# Side-chain swaps in an antibody Fv against a lipocalin-like protein

The target was a lipocalin-like domain-containing protein from Bacteroidales.

Target sequence: MMKKCLCLIIYTIAFLSCTSKDGDWEPMEWEVDTSAYLKKDHIAVPESGGTYTLFCNNYATFWLSSVFEDGVQIETDSTVGSAAKGMWSSIEIRKNAMIVVISPNDGNLSRCLSVTPTAGDVFSSFIFNQKEKEN

Starting Fv, with VH and VL each numbered sequentially: VH: QVQLVQSGAEVKKPGSSVKVSCKASGGIFSPSTISWVRQAPGQGLEWMGGIIVAHDKTNYAQKFQGRVTITADESTSTAYMELSSLRSEDTAVYYCARLDDTIFQLAFWGQGTLVTVSS VL: DIVMTQSPDSLAVSLGERATINCKSSQSIKVSIFGKDLVAWYQQKPGQPPKLLIYWVDNLESGVPDRFSGSGSGTDFTLTISSLQAEDVAVYYCQQKDVSLRTFGQGTKVEIK

Predicted complex (target, then binder):
């Protein structure tokens, strides 16, 4: 008797109107194709790492404006910013998808990947908090 | 080397509309955001609204909602701002400005278009 | 709506002296996308469009003399001209961008005393 309820949670992120609201750009709207839940810009990542694919449903293209590993800036691949590779993470943008790969954490400290995609004057923020290795 | 060239000065009567153009040249045009900012004589800068050109998405300041329409034509690299139901207090210089996509600030400005509303 | 309030409205400073302009936002800037707030400073001379001087609080735009500097956090931001030059006579505007709007301060006119 378990099943379909999890899929519905993924699709309910946006009550987004197509019309411009007073003073607001239409926010970038995201859907995750994995079991990870997008909860107010934070994603919990196990020590084993993972691959996270985030789809933007209302902007057909976007790029990386910034990427940080534990507060250290990671360079993007060009002025358009379609990819970034850090010490333990990588990000690639393909059309409307952002693919984030996080390697296993063999250390005893948690670590944080901060990713800011943009479609111009509109931004989103994602924080991937990865647990340390268990003792 | 991004340049923004605006249409010439206009004199309008109250109740009419004005449409100002802003042609971009040099650099890459299509993903940019174009904003419109006005300045009444002796007054400060007032952001009116903008368009994310690649996605045809607009954003308007509350003060201008319902009177302003911002559009863009990618084939001619031209943005437009139309302000309707003109009043004397709409007398101003109207600037277009382009977002720098790396710093996300209005770094490139047109020369300005004087719109005078008088009866 | 976010209000940006500059002080003073006008400022007279002797050549070679320090000019300081303050800008206060009505709300804390909620977006810190790059580790810094999206606060900018613009210079405008008569008959000219605004020119970007400072972006992200304290980053100097290319081609801007290093006598210009920015600082601040939270709701309080400052533009400093360390040694005023004749060509610095202008009106200066702060601007904030958060998730929704770009708003300008009312401007500060800088003159030579």
């Amino acid at each position: 008797m378990m099943k379909k309820c999890l899929c519905l949670i993924i699709y309910t992120i946006a009550f987004l109107s197509c019309t411009s609201k007073d003073g607001d750009w239409e926010p970038m709207e995201w859907e995750v194709d994995t079991s990870a839940y997008l909860k107010k810009d934070h994603i919990a990542v196990p020590e084993s790492g993972g691959t996270y694919t985030l789809f933007c449903n209302n902007y057909a293209t976007f790029w990386l404006s910034s990427v940080f590993e534990d507060g250290v800036q990671i360079e993007t691949d060009s002025t358009v910013g379609s990819a970034a590779k850090g010490m333990w993470s990588s990000i690639e943008i393909r059309k409307n998808a952002m693919i984030v790969v996080i390697s296993p954490n063999d250390g005893n400290l948690s670590r944080c990947l901060s990713v800011t995609p943009t479609a111009g004057d509109v931004f989103s923020s994602f924080i991937f908090n990865q647990k340390e290795k268990e003792n | 080397q991004v340049q923004l060239v605006q249409s010439g000065a206009e004199v309008k009567k109250p109740g009419s509309s004005v449409k100002v153009s802003c042609k971009a040249s040099g650099g890459i045009f299509s993903p940019s955001t174009i904003s419109w900012v006005r300045q009444a004589p002796g007054q400060g800068l007032e952001w009116m609204g903008g368009i994310i050109v690649a996605h045809d998405k607009t954003n308007y300041a509350q003060k201008f909602q319902g009177r302003v329409t911002i559009t863009a034509d990618e084939s001619t690299s031209t943005a437009y701002m139309e302000l309707s139901s003109l009043r004397s207090e709409d007398t101003a210089v109207y600037y277009c400005a382009r977002l720098d996509d790396t710093i996300f600030q209005l770094a490139f400005w047109g020369q300005g278009t004087l719109v005078t509303v008088s009866s | 709506d976010i209000v940006m309030t500059q002080s003073p409205d006008s400022l007279a400073v002797s050549l070679g002296e320090r000019a300081t302009i303050n800008c206060k936002s009505s709300q804390s800037i909620k977006v810190s996308i790059f580790g810094k707030d999206l606060v900018a400073w613009y210079q405008q001379k008569p008959g000219q469009p605004p020119k970007l001087l400072i972006y992200w609080v304290d980053n100097l735009e290319s081609g801007v003399p290093d006598r210009f500097s920015g600082s601040g956090s939270g709701t309080d931001f400052t533009l400093t001209i360390s040694s005023l030059q004749a060509e610095d006579v202008a009106v200066y505007y702060c601007q904030q961008k958060d998730v929704s709007l770009r708003t300008f301060g009312q401007g500060t006119k800088v003159e030579i005393k």

All structures and binding outcomes here came from computed models of the complex, not from measurements.

## Variant 1: VL Phe34 to tyrosine

With tyrosine in place of VL Phe34, the predicted interaction with the target was essentially unaffected. The swap added a hydroxyl to a ring in CDR-L1, but neither design could be placed reliably on the target, leaving no contacts to compare. The starting design remained the running best.

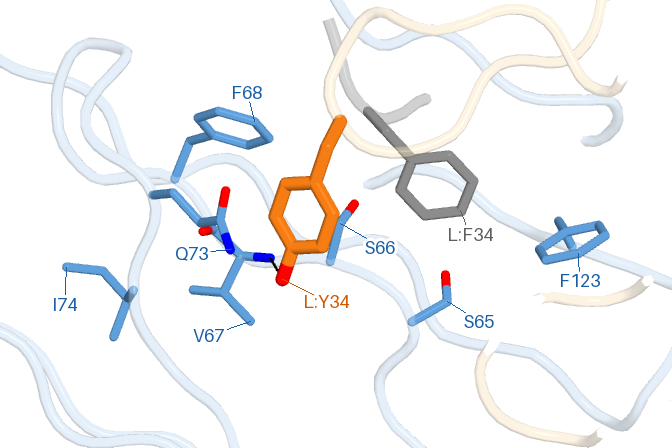
Tyrosine (orange) in place of VL Phe34 (gray), with target residues (blue) including Ser65, Phe68 and Phe123. Throughout, dashed lines are the polar contacts of just the one model drawn; the text follows the consensus of the predictions, so the two can differ.

## Variant 2: VH Gln55, Arg102 and Asp104 with VL Leu31

Bearing glutamine in place of VH His55, arginine in place of VH Thr102, aspartate in place of VH Phe104 and leucine in place of VL Val31, the binder was predicted to bind far more strongly.

The Fv now had a well-defined position on the target. In CDR-H2, VH Gln55 lay against target Tyr59 and Ala119 and hydrogen-bonded to the backbone of Thr61 and Ala119, a role that suits a flexible amide. In CDR-H3, VH Asp104 met target Phe123, despite the like charge of target Asp121 nearby. VH Arg102 only grazed target Ser65, and VL Leu31 had no consistent partner. No swap could be credited alone, and all four entered the running best.

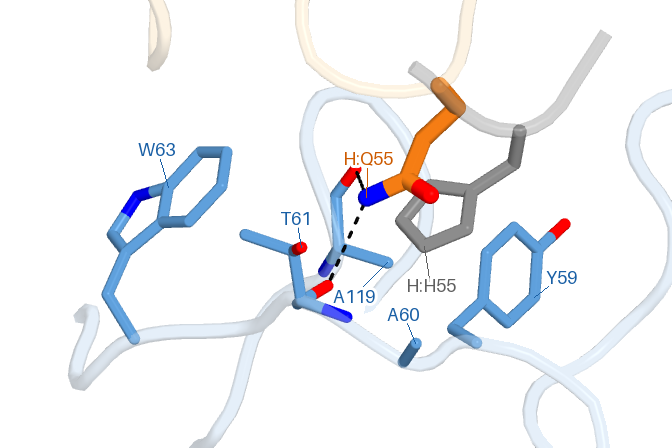
Glutamine in place of VH His55, near target Tyr59, Thr61 and Ala119.

## Variant 3: VL Ser32 to lysine

The computed result for lysine in place of VL Ser32 was much weaker binding. This CDR-L1 serine had made no lasting target contact, and lysine merely brushed target Ser125. Yet the Fv shifted, and VL Phe34 left target Phe123 for Phe68 and Ser114. The long, charged side chain may have disturbed how the loop sat. The swap was dropped.

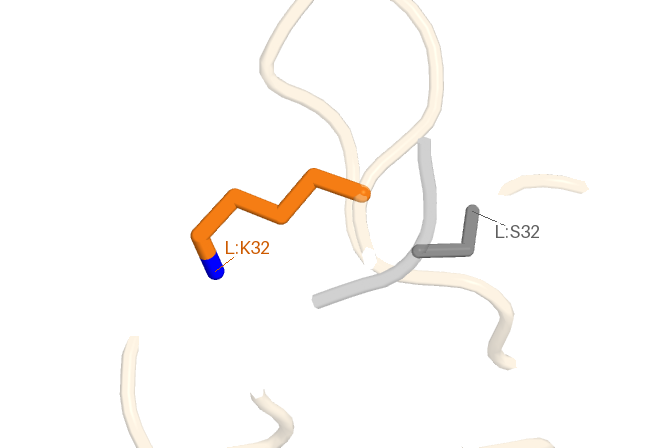
Lysine in place of VL Ser32, with no target residue near enough to show.

## Variant 4: VH Val31, Asn101 and Ser104 with VL Pro32

With valine in place of VH Pro31, asparagine in place of VH Asp101, serine in place of VH Asp104 and proline in place of VL Ser32, the modelled interaction suffered badly.

VH Asp101, in CDR-H3, had touched target Phe123 and made a hydrogen bond to target Trp63 and a backbone one to Ser65. Asparagine simply rested against Trp63. That loss plausibly mattered, although the swaps were not separated. VH Val31 preserved proline's contact with target Trp63, and VH Ser104 even gained a hydrogen bond to target Asp121. None of the four was kept.

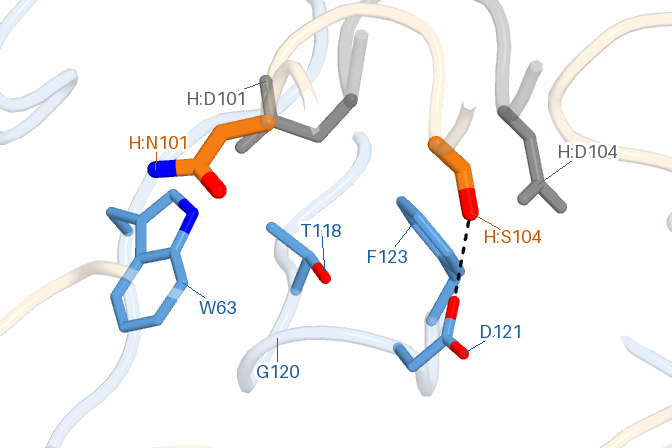
Asparagine and serine in place of VH Asp101 and Asp104, near target Trp63, Asp121 and Phe123.

## Variant 5: VH Ser33 and Glu52 with VL Gln32 and Tyr102

Carrying serine in place of VH Thr33, glutamate in place of VH Ile52, glutamine in place of VL Ser32 and tyrosine in place of VL Arg102, the binder was expected to bind far less strongly.

It no longer had a dependable placement. Three of the replaced residues had engaged target Asp121: VH Thr33 through packing and a hydrogen bond to its backbone, VH Ile52 through packing, and VL Arg102 through a salt bridge. Removing a positive charge and adding a negative one probably made this site inhospitable to an aspartate. The running best stood.

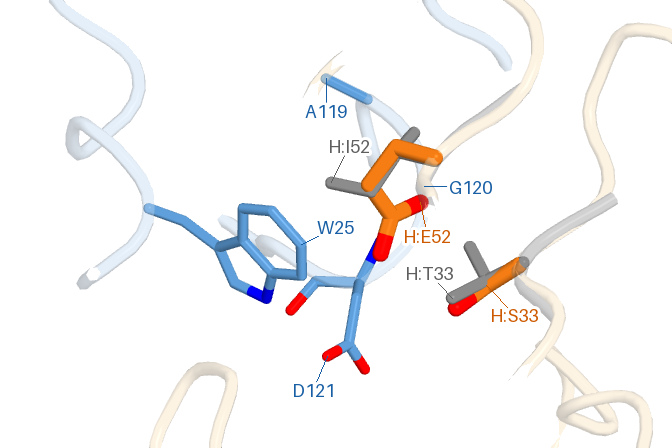
Glutamate and serine in place of VH Ile52 and Thr33, overlaid on the earlier design's pose near target Trp25 and Asp121.

## Variant 6: VH Ile52 to lysine

Much weaker binding was computed for lysine in place of VH Ile52. The CDR-H2 isoleucine had lain against target Trp25 and Asp121. Lysine touched Trp25 and Gly120 but formed no salt bridge with Asp121, while VH Lys57 lost target Trp25. The position appeared to favor a branched hydrophobic shape, even beside an acid. Isoleucine stayed.

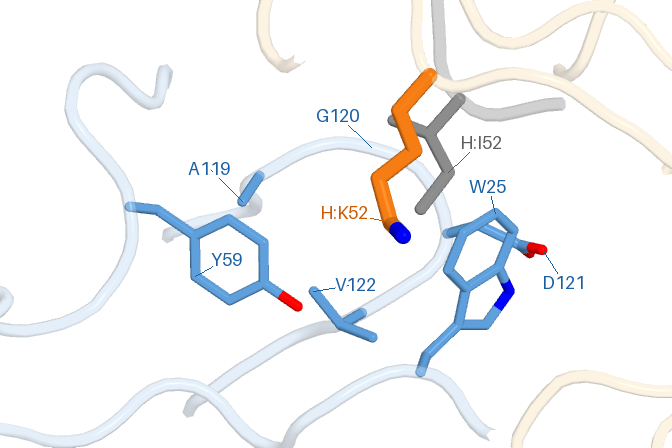
Lysine in place of VH Ile52, near target Trp25, Gly120 and Asp121.

## Variant 7: VH Asp104 to asparagine

With asparagine in place of VH Asp104, the predicted interaction suffered. Locally the change looked helpful: it removed the like charge beside target Asp121, kept target Phe123 and added a hydrogen bond to target Ser65. Elsewhere, however, VH Lys57, Asn59 and Asp101 lost interactions with target Trp25, Gly23 and Phe123, respectively. Other contacts formed, but the losses may have outweighed them. Aspartate was retained.

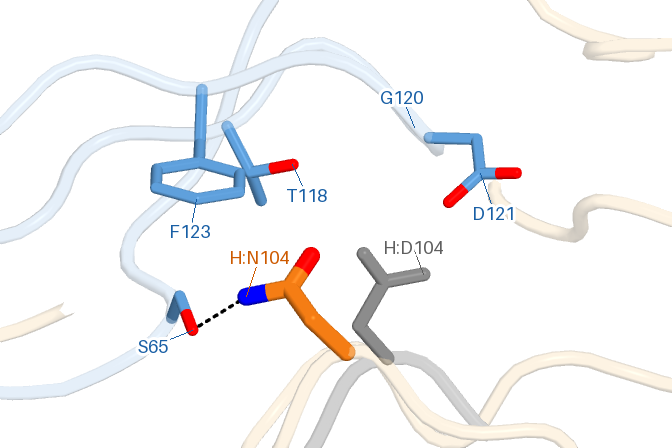
Asparagine in place of VH Asp104, near target Ser65, Asp121 and Phe123.

## Variant 8: VH Lys102 with VL Gly33, Phe101 and Gly102

Bearing lysine in place of VH Arg102, glycine in place of VL Ile33, phenylalanine in place of VL Leu101 and glycine in place of VL Arg102, the binder was predicted to bind far less strongly.

The glycines removed the packing of VL Ile33 against target Phe123 and the salt bridge from VL Arg102 to target Asp121. VL Lys97 also lost its hydrogen bond to that aspartate's backbone. Together these losses likely outweighed new bonds from VH Lys102 to the target backbone at Leu64 and Ser65. VL Phe101, like the leucine, scarcely reached the target. The variant was set aside.

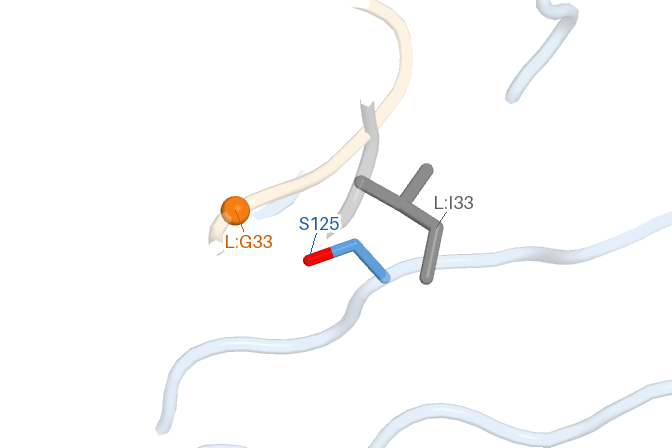
Glycine in place of VL Ile33 near target Ser125, with the old binder overlaid on the new pose.

## Variant 9: VL Leu31 to methionine

Computed binding for methionine in place of VL Leu31 was about the same. Neither hydrophobic side chain engaged the target consistently from this CDR-L1 position, which fitted the result. The running best kept leucine.

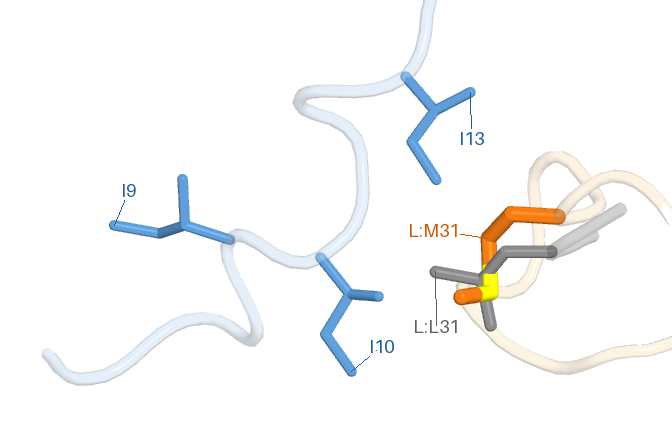
Methionine in place of VL Leu31, with target Ile9, Ile10 and Ile13.

## Variant 10: VH Asp100 to asparagine

With asparagine in place of VH Asp100, the modelled interaction benefited. Contacts did not explain this, since neither residue touched the target persistently. Removing a charge from the aspartate-rich CDR-H3 might have steadied the loop. This variant became the running best.

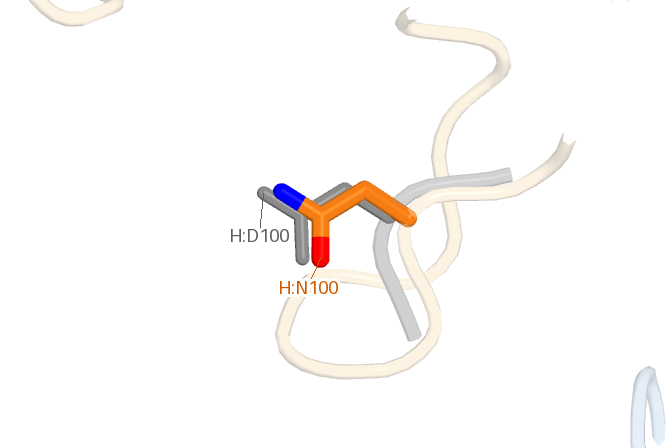
Asparagine in place of VH Asp100, with no target residue close enough to draw.

## Variant 11: VH Pro31 to arginine

Carrying arginine in place of VH Pro31, the binder was expected to bind more strongly. From CDR-H1, proline had touched only target Trp63, whereas the longer arginine also reached Gly81. That reach may have helped, though other contacts changed too: VL Ser100, for example, traded a hydrogen bond with the backbone of target Trp25 for one with Asp24. Arginine joined the running best.

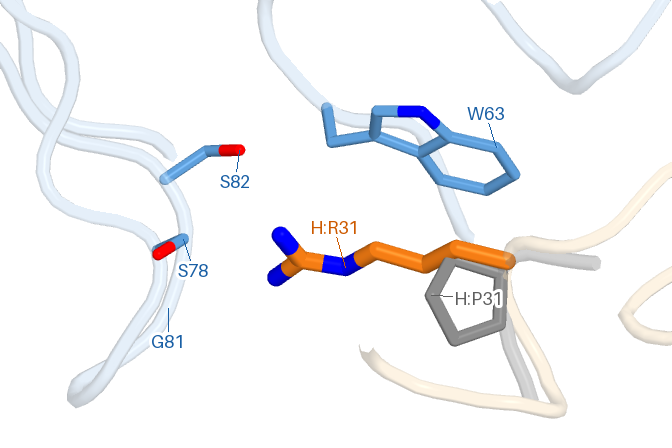
Arginine in place of VH Pro31, near target Trp63 and Gly81.

## Variant 12: VH Thr33 to asparagine

Weaker binding was computed for asparagine in place of VH Thr33. Both residues sat against target Asp121 from CDR-H1, and nothing was lost elsewhere, so the contacts offered no clear cause. Threonine's compact, branched shape perhaps fitted better, and it stayed.

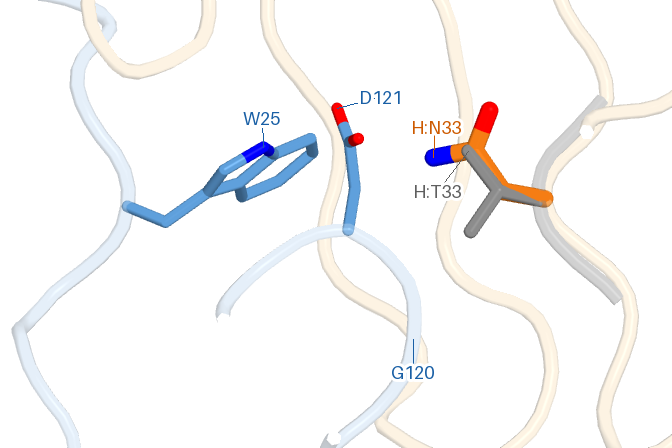
Asparagine in place of VH Thr33, near target Trp25, Gly120 and Asp121.

## Variant 13: VH Ile52 to valine

With valine in place of VH Ile52, the predicted interaction suffered. One carbon shorter, valine touched target Gly120 and Asp121 but no longer reached Trp25. VH Leu99 also lost target Asp121. Neither valine nor the earlier lysine spanned both Trp25 and Asp121, which suggested why isoleucine did better. The running best was unchanged.

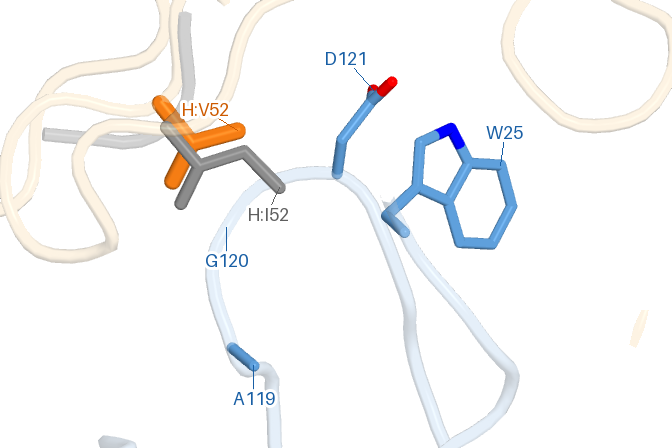
Valine in place of VH Ile52, near target Trp25, Gly120 and Asp121.

## Variant 14: VH Asp101 to threonine

Bearing threonine in place of VH Asp101, the binder was predicted to bind far less strongly. Threonine kept the backbone hydrogen bond to target Ser65 and touched Gly120, but lost the bond to Trp63 and the contact with Phe123. Asparagine had lost these too in variant 4, suggesting that a carboxylate was the better partner for the tryptophan's ring NH. The swap was not kept.

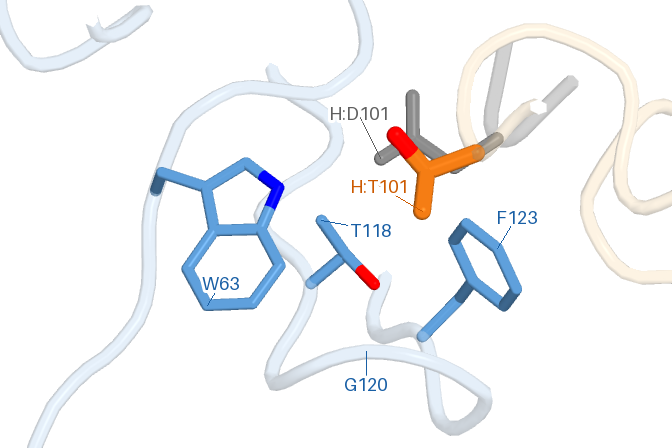
Threonine in place of VH Asp101, near target Trp63, Gly120 and Phe123.

## The resulting design

Variant 11 was the best overall, with a confidently modelled interface and far stronger predicted binding than the start. It carried the new residues VH Arg31, Gln55, Asn100, Arg102 and Asp104, and VL Leu31.

Final sequence: VH: QVQLVQSGAEVKKPGSSVKVSCKASGGIFSRSTISWVRQAPGQGLEWMGGIIVAQDKTNYAQKFQGRVTITADESTSTAYMELSSLRSEDTAVYYCARLNDRIDQLAFWGQGTLVTVSS VL: DIVMTQSPDSLAVSLGERATINCKSSQSIKLSIFGKDLVAWYQQKPGQPPKLLIYWVDNLESGVPDRFSGSGSGTDFTLTISSLQAEDVAVYYCQQKDVSLRTFGQGTKVEIK

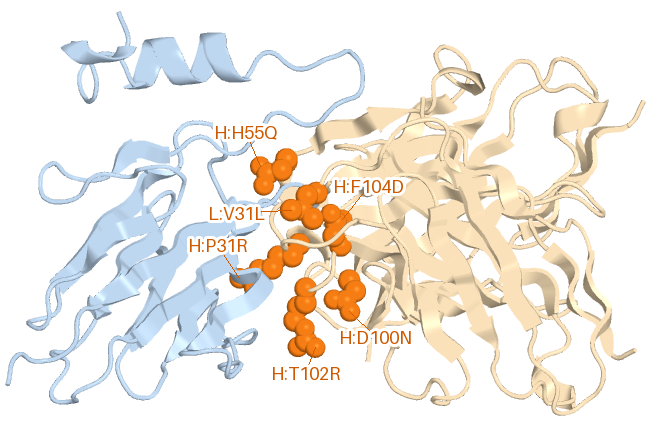
The final complex, with the target pale blue, the binder pale orange and side chains that differ from the start as orange spheres.

## What this target wants from a binder

The predictions favored surrounding target Asp121 with positive partners, VL Lys97 and Arg102, and close packing from VH Thr33, Ile52 and Leu99. At target Trp63, they preferred a hydrogen-bonding aspartate at VH 101 and a long arginine at VH 31. Hydrophobic VL Ile33 and Phe34 covered target Phe123, VH Ile52 and Lys57 lay against target Trp25, and the amide-bearing VH Gln55 bonded to the target backbone. Asparagine was preferred at VH 100 but aspartate at VH 104, so charge had to be judged position by position.

The models argued against shortening or charging VH Ile52, replacing VH Asp101, and putting asparagine at VH 33 or lysine at VL 32. Removing VL Arg102 or Ile33 also looked unfavorable, though that evidence came only from combined swaps.